Designing a minibinder against a HEPN domain-containing protein

The target is a HEPN domain-containing protein: MATKSGRTTPCNAIMRSGRQRKAMQFYAAASDITDLATDPGDICDAYVTLLVHAGIAAADVLCCASLGEHAQGDNHVEAVALLGKFDADRAKDLRVLLQVKTKAAYSHQRVSVSERVKVRRACDRLIEAIEELVG

The starting minibinder: HRLSKREKYEKIKAILQNASPEEKAIMAKYGYEPDELLGFMIPENVDDFAPDETLEILTALRAMVEANGEISDEDKAILLSLIDRALEVLAQ

Every structure and binding effect described here is computed, and none is measured.

1. What happens with E36K+F40L+M64E, given that binder Glu36 grazes target Gln25, binder Phe40 rests on target Gln25, Phe26 and Ala29, and binder Met64 meets target Ile33? The variant ranks lower, so the starting design remains the template, the design on which changes are made. The binder docks differently, with its Leu40 making a backbone hydrogen bond to target Lys118 and its Glu64 near target Val113. Disturbing two hydrophobic contacts may undermine the original pose.

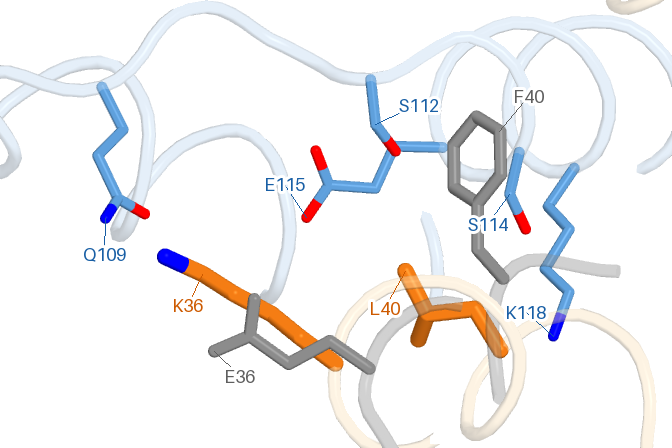
F40L and E36K near target Glu115 and Lys118, with old side chains gray, new ones orange and target residues blue. Throughout, dashed lines are the polar contacts of just the one model drawn; the text follows the consensus of the predictions, so the two can differ.

2. How does E36M fare alone, replacing the glutamate that only brushes target Gln25? It ranks higher and becomes the template. Binder Met36 now lies against Gln25, and binder Asp48 gains a hydrogen bond to target Thr9. A long, uncharged side chain probably settles against this target helix more easily than a carboxylate, which prefers water.

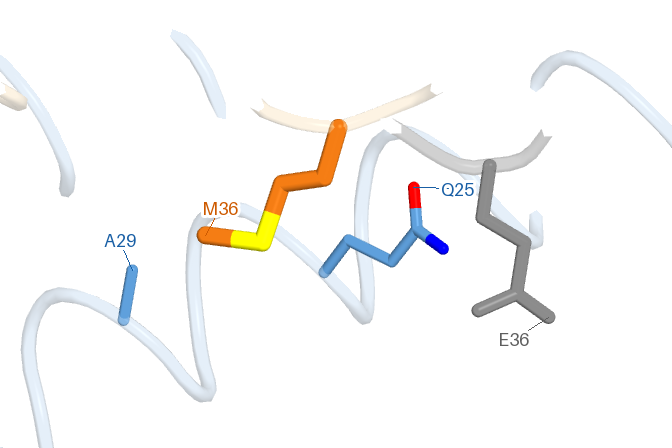
E36M beside target Gln25 and Ala29.

3. In this template, binder Phe40 contacts target Gln25, while binder Glu53 and Glu56 both form salt bridges with target Lys101. Glu53 also leans on target His53 and Asp74 and hydrogen-bonds to target His76, and Glu56 hydrogen-bonds to target His53. What does F40M+E53S+E56D do? It is expected to enhance affinity, and all three changes enter the template. Binder Met40 reaches target Gln25 and Phe26, binder Ser53 hydrogen-bonds to target Lys101, and binder Asp56 just skims target Thr49 and Lys101. Both salt bridges and the bond to target Thr9 disappear. Better packing may outweigh those losses, but no single change can take the credit.

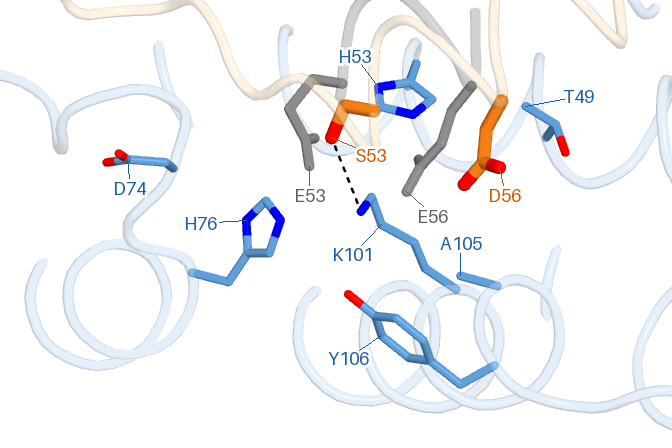
E53S and E56D among target Thr49, His53, His76 and Lys101.

4. Binder Asp52 has no lasting contact with the target, so what should we expect of D52L? The change is predicted to be very harmful. The binder can no longer be placed reliably on the target. Direct contacts do not explain this, though aspartate may stabilize the start of the binder's fourth helix.

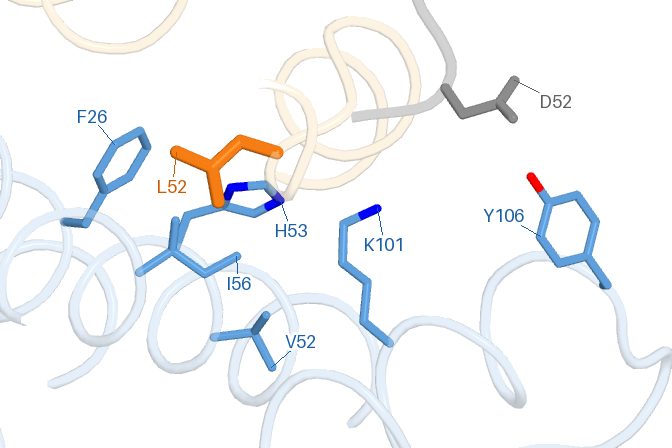
D52L laid onto the template's pose, near target His53, Lys101 and Tyr106.

5. What comes of M36I, where the binder's methionine lies against target Gln25? This round ranks lower than the template. Isoleucine still contacts Gln25, so the difference may lie in shape: it is shorter and branches beside the backbone, which could make for a poorer fit.

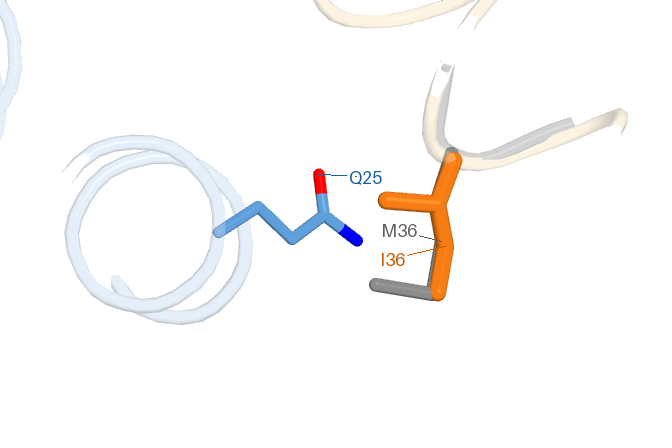
M36I next to target Gln25.

6. Binder Ala63 sits at the fringe of target Asp42, Ile43 and Ala46. How does A63R do beside that acidic residue? It is computed to be strongly unfavorable, and no dependable pose emerges. Arginine could in principle pair with aspartate, but there is probably too little room for it here.

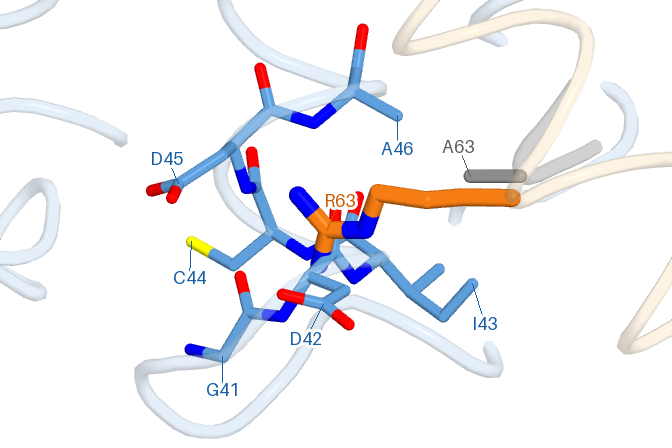
A63R laid onto the template's pose, by target Asp42, Ile43 and Ala46.

7. What about E44D+F49Y+D52S, when binder Glu44 only grazes target Lys22 and binder Phe49 and Asp52 have no regular target partner? The variant ranks far lower. Of the new residues, only Ser52 reaches the target, lightly, at Lys101. Binder Asp48 and Asp56 gain contacts, but the hydrogen bonds from binder Gly39 to target Lys22 and binder Ser53 to target Lys101 are lost, as is binder Met64's contact with target Ala29. Changes in and beside the binder's loop may shift the flanking helices.

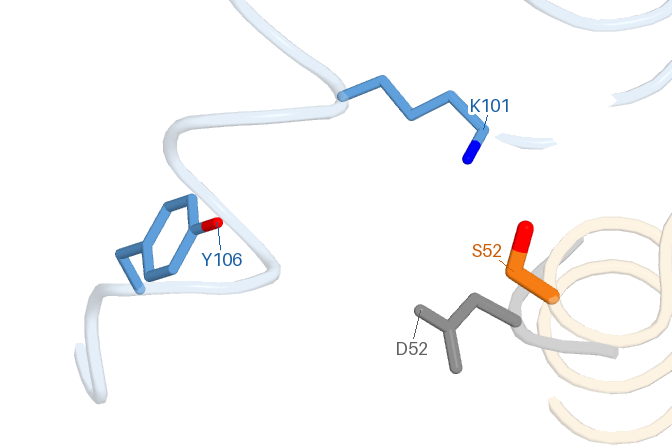
D52S with target Lys101 and Tyr106.

8. Binder Ile42 skims target Lys22, binder Asp52 has no stable partner, and binder Ile57 nestles against target Phe26 and His53. Where does I42E+D52L+I57Y land? It is expected to reduce affinity sharply, and the binder's placement becomes uncertain. Tyrosine may crowd the two target rings, but D52L has a similar effect alone, so the other changes cannot be judged.

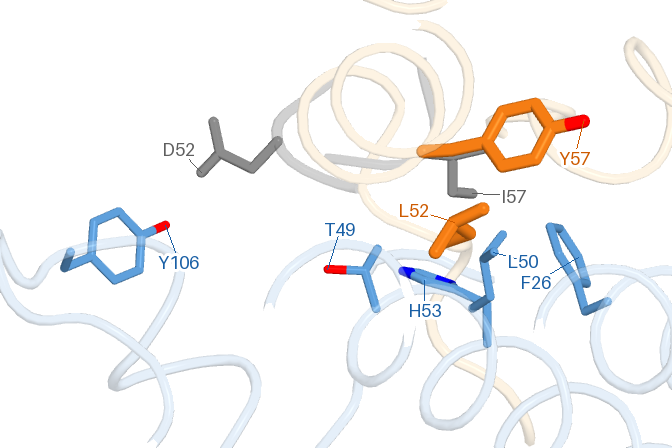
I57Y and D52L laid onto the template's pose, near target Phe26, His53 and Tyr106.

9. Does F49H matter, given that binder Phe49 makes no consistent contact with the target? It is predicted to be highly harmful, leaving no trustworthy model of the complex. Interface contacts offer no explanation. The phenyl ring may support the binder's own loop in a way the more polar histidine cannot.

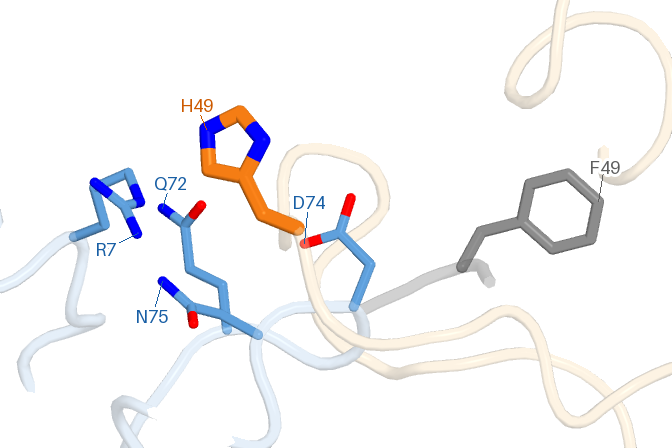
F49H laid onto the template's pose, near target Gln72, Asp74 and Asn75.

10. Binder Lys5 forms a salt bridge with target Asp74, binder Met36 contacts target Gln25, and binder Asp52 stays clear of the target. What follows from K5R+M36L+D52S? The combination is computed to be unfavorable. Binder Arg5 loses the salt bridge despite keeping the charge, Leu36 meets target Arg21 instead of Gln25, and Ser52 finds no partner. Either lost contact could contribute.

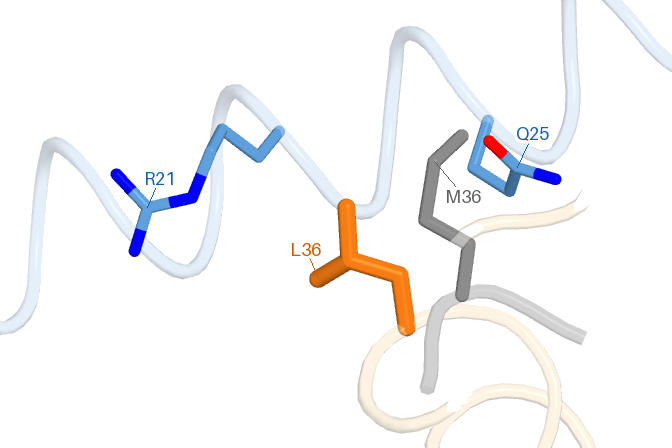
M36L with target Arg21 and Gln25.

11. Binder Met40 rests on target Gln25 and Phe26, so how does the bulkier M40W compare? It is predicted to be harmless, ranking about level, and the template keeps methionine. Tryptophan holds both contacts and adds a hydrogen bond to Gln25. Elsewhere, interactions with target Thr9, Gly73 and His53 appear, while others with target Arg19, Lys101 and Ala29 vanish. The gains and losses may roughly cancel.

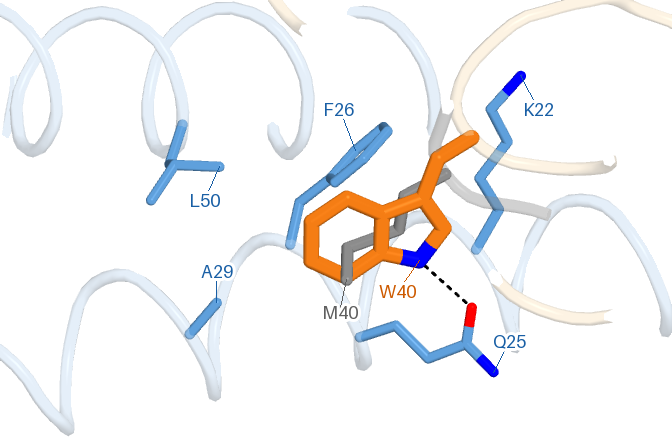
M40W among target Lys22, Gln25, Phe26 and Ala29.

12. And what of M40L, at that same contact with target Gln25 and Phe26? It ranks far lower. Leucine leaves both residues and merely brushes target Lys22, while binder Ser53 loses its hydrogen bond to target Lys101. Hydrophobicity alone seems insufficient: the position probably needs the reach of methionine or an aromatic ring.

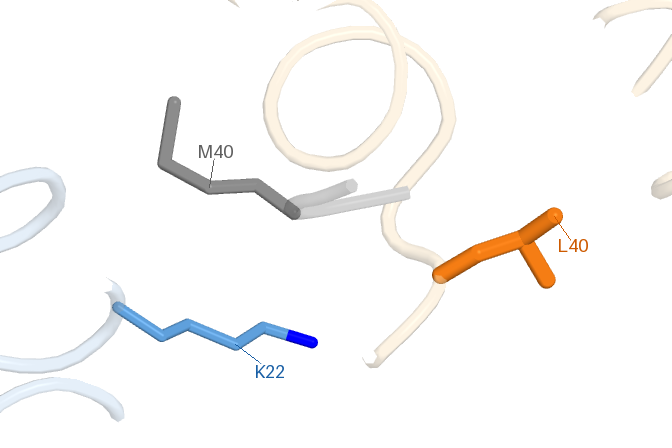
M40L near target Lys22.

13. Binder Gly39 makes a backbone hydrogen bond to target Lys22, binder Asp47 lightly meets target Gln72 and Gly73, and binder Asp52 lacks a target partner. What is the effect of G39Q+D47N+D52F? It is expected to reduce affinity greatly, with no reliable docking. Replacing glycine may disturb the backbone geometry, or a hydrophobic residue at binder position 52 may repeat the trouble of round 4.

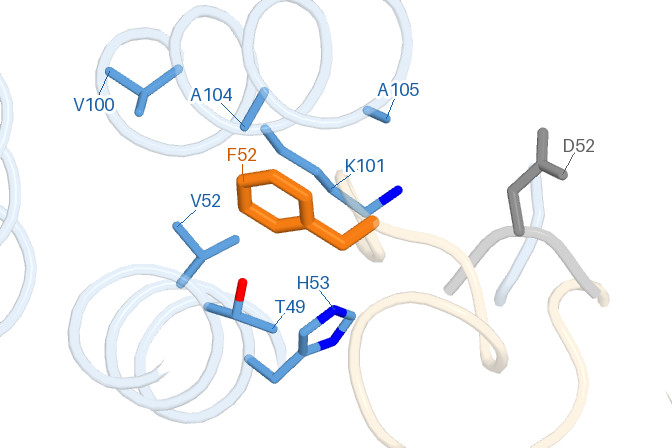
D52F laid onto the template's pose, near target Thr49, His53 and Lys101.

14. Binder Lys5 pairs with target Asp74, binder Met40 covers target Gln25 and Phe26, and binder Ala60 sits against target Ala46, Thr49 and Leu50. How does K5R+M40V+A60F turn out? It is computed to be very unfavorable, and the pose is left unresolved. Valine may be too short and phenylalanine too large for their sites, though this round cannot separate the causes.

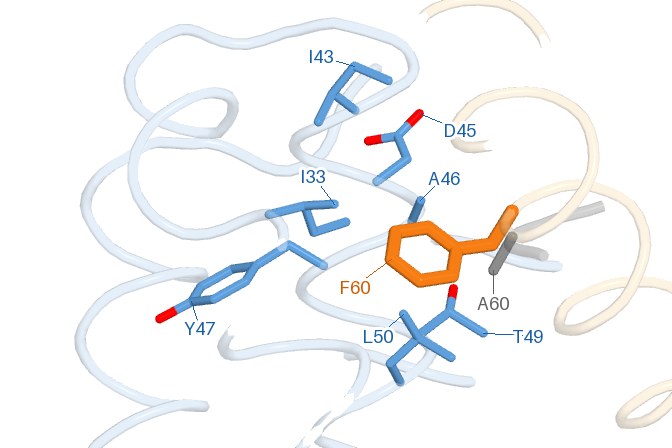
A60F laid onto the template's pose, among target Ala46, Thr49 and Leu50.

15. What does M36T bring, putting a small polar residue where methionine meets target Gln25? The design ranks lower. Threonine keeps that contact, binder Asp56 gains a salt bridge with target Lys101, and binder Met64 reaches target Leu50, so the contacts do not account for the drop. As with isoleucine, a short, beta-branched side chain may suit this helical position less well.

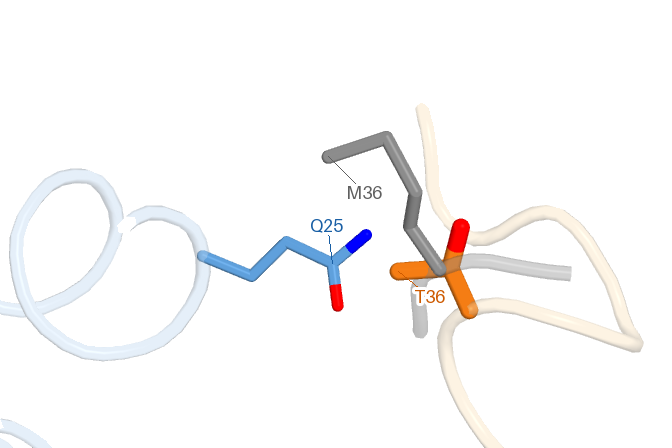
M36T next to target Gln25.

16. What happens with A60M alone, where the binder's alanine faces target Ala46, Thr49 and Leu50? The change is predicted to be severely harmful, and no convincing bound arrangement is found. The helices probably approach so closely here that a methyl group fits but even a flexible longer chain does not.

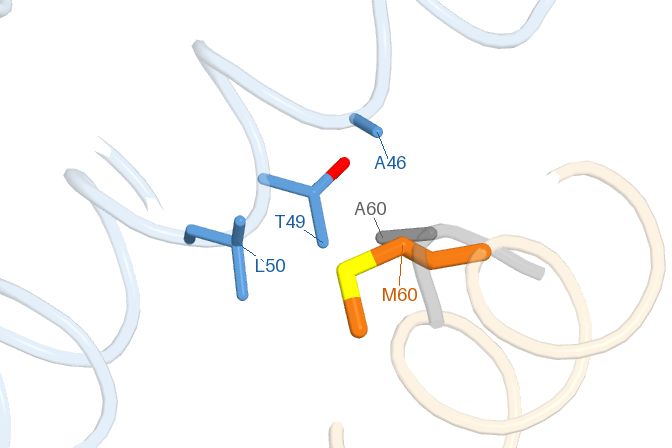
A60M with target Ala46, Thr49 and Leu50.

17. Binder Met40 contacts target Gln25 and Phe26, binder Ser53 hydrogen-bonds to target Lys101, and binder Met64 lies on target Ala29. Where does M40I+S53Y+M64H rank? Far lower than the template, with no pose firm enough to read contacts from. Isoleucine may lack reach, as leucine seems to, but tyrosine's bulk or histidine's polarity could also be responsible.

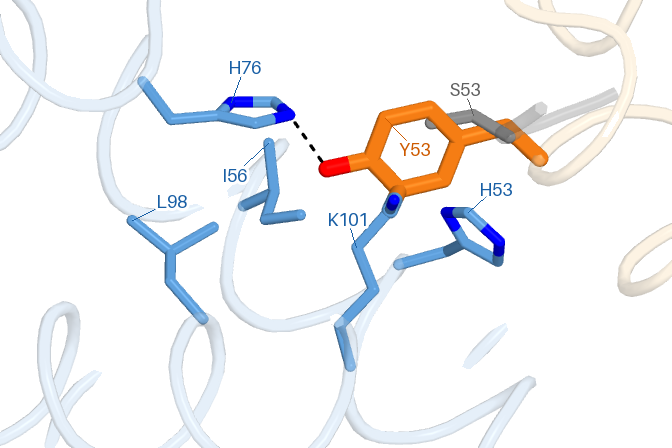
S53Y among target His53, His76 and Lys101.

18. What should we make of M36Q+S53E+M64E, which replaces the binder residues touching target Gln25, Lys101 and Ala29, respectively? It is expected to reduce affinity substantially. The binder adopts another pose, in which its Gln36 has no regular partner, its Glu53 meets target Lys118 and pairs with target Arg121, and its Glu64 meets target Val113 and pairs with target Arg116. Both rounds containing M64E change the pose, suggesting that charge is unwelcome near target Ala29 and Ile33, although neither isolates it.

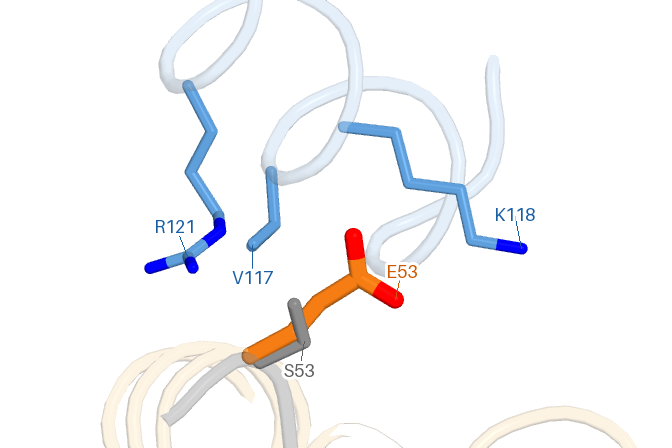
S53E near target Val117, Lys118 and Arg121.

19. Binder Ala60 fits against target Ala46, Thr49 and Leu50, binder Ala63 grazes target Asp42, Ile43 and Ala46, and binder Ala67 rests on target Ile43. How does A60H+A63N+A67M fare? It is computed to be strongly unfavorable, and the binder has no well-defined position. Enlarging these alanines on successive turns probably holds the binder's helix away from the target, in line with rounds 6 and 16.

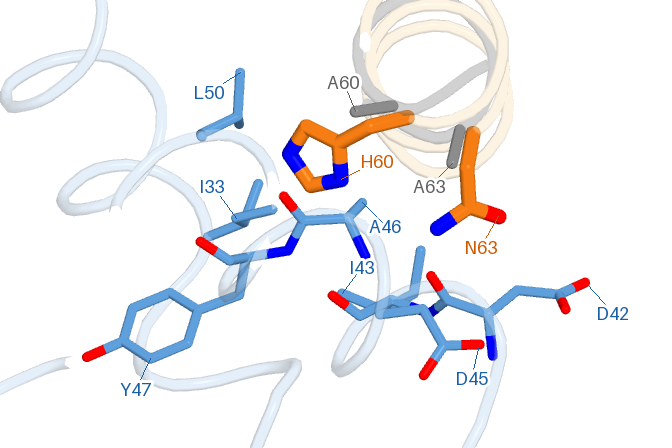
A60H and A63N laid onto the template's pose, by target Asp42, Ile43, Ala46 and Leu50.

The best design overall is the template from round 3, carrying E36M+F40M+E53S+E56D. It ranks far higher than the starting design, and its interface is predicted with confidence.

Its sequence: HRLSKREKYEKIKAILQNASPEEKAIMAKYGYEPDMLLGMMIPENVDDFAPDSTLDILTALRAMVEANGEISDEDKAILLSLIDRALEVLAQ

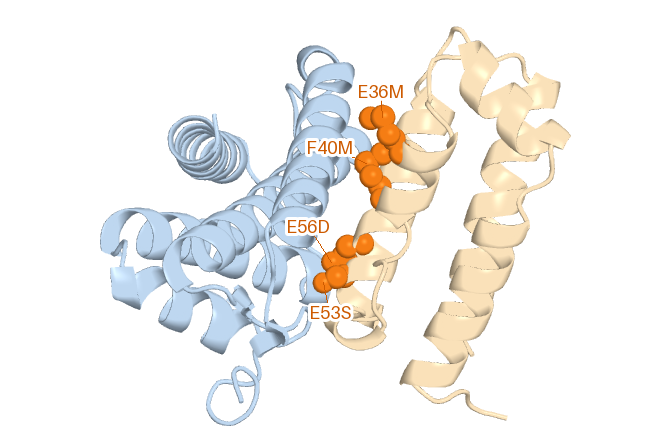
The whole final complex, with the target pale blue, the binder pale orange and side chains that differ from the start as orange spheres.

What, then, does this target want from a binder? Along target Gln25 and Phe26, the predictions favor long, uncharged side chains. Methionine is the best residue tried at binder position 36, and methionine or tryptophan serves at position 40. Shorter, branched replacements rank lower at both.

On the binder's fourth helix, the predictions favor close nonpolar packing: Ile57 against target Phe26 and His53, Met64 against target Ala29, and alanines at 60, 63 and 67 facing the target stretch from Asp42 to Leu50. Bulk is best avoided at 60 and 63, and probably charge at 64, though positions 57, 64 and 67 change only alongside others.

Around this core, the favored design links binder Lys5 to target Asp74, binder Asp48 to target Arg19 and the Gly73 backbone, the binder's Gly39 backbone to target Lys22, and binder Ser53 to target Lys101. Extra salt bridges do not reliably raise predicted affinity. The predictions also favor keeping binder Phe49 and Asp52, which may hold the binder in shape even without a lasting contact with the target.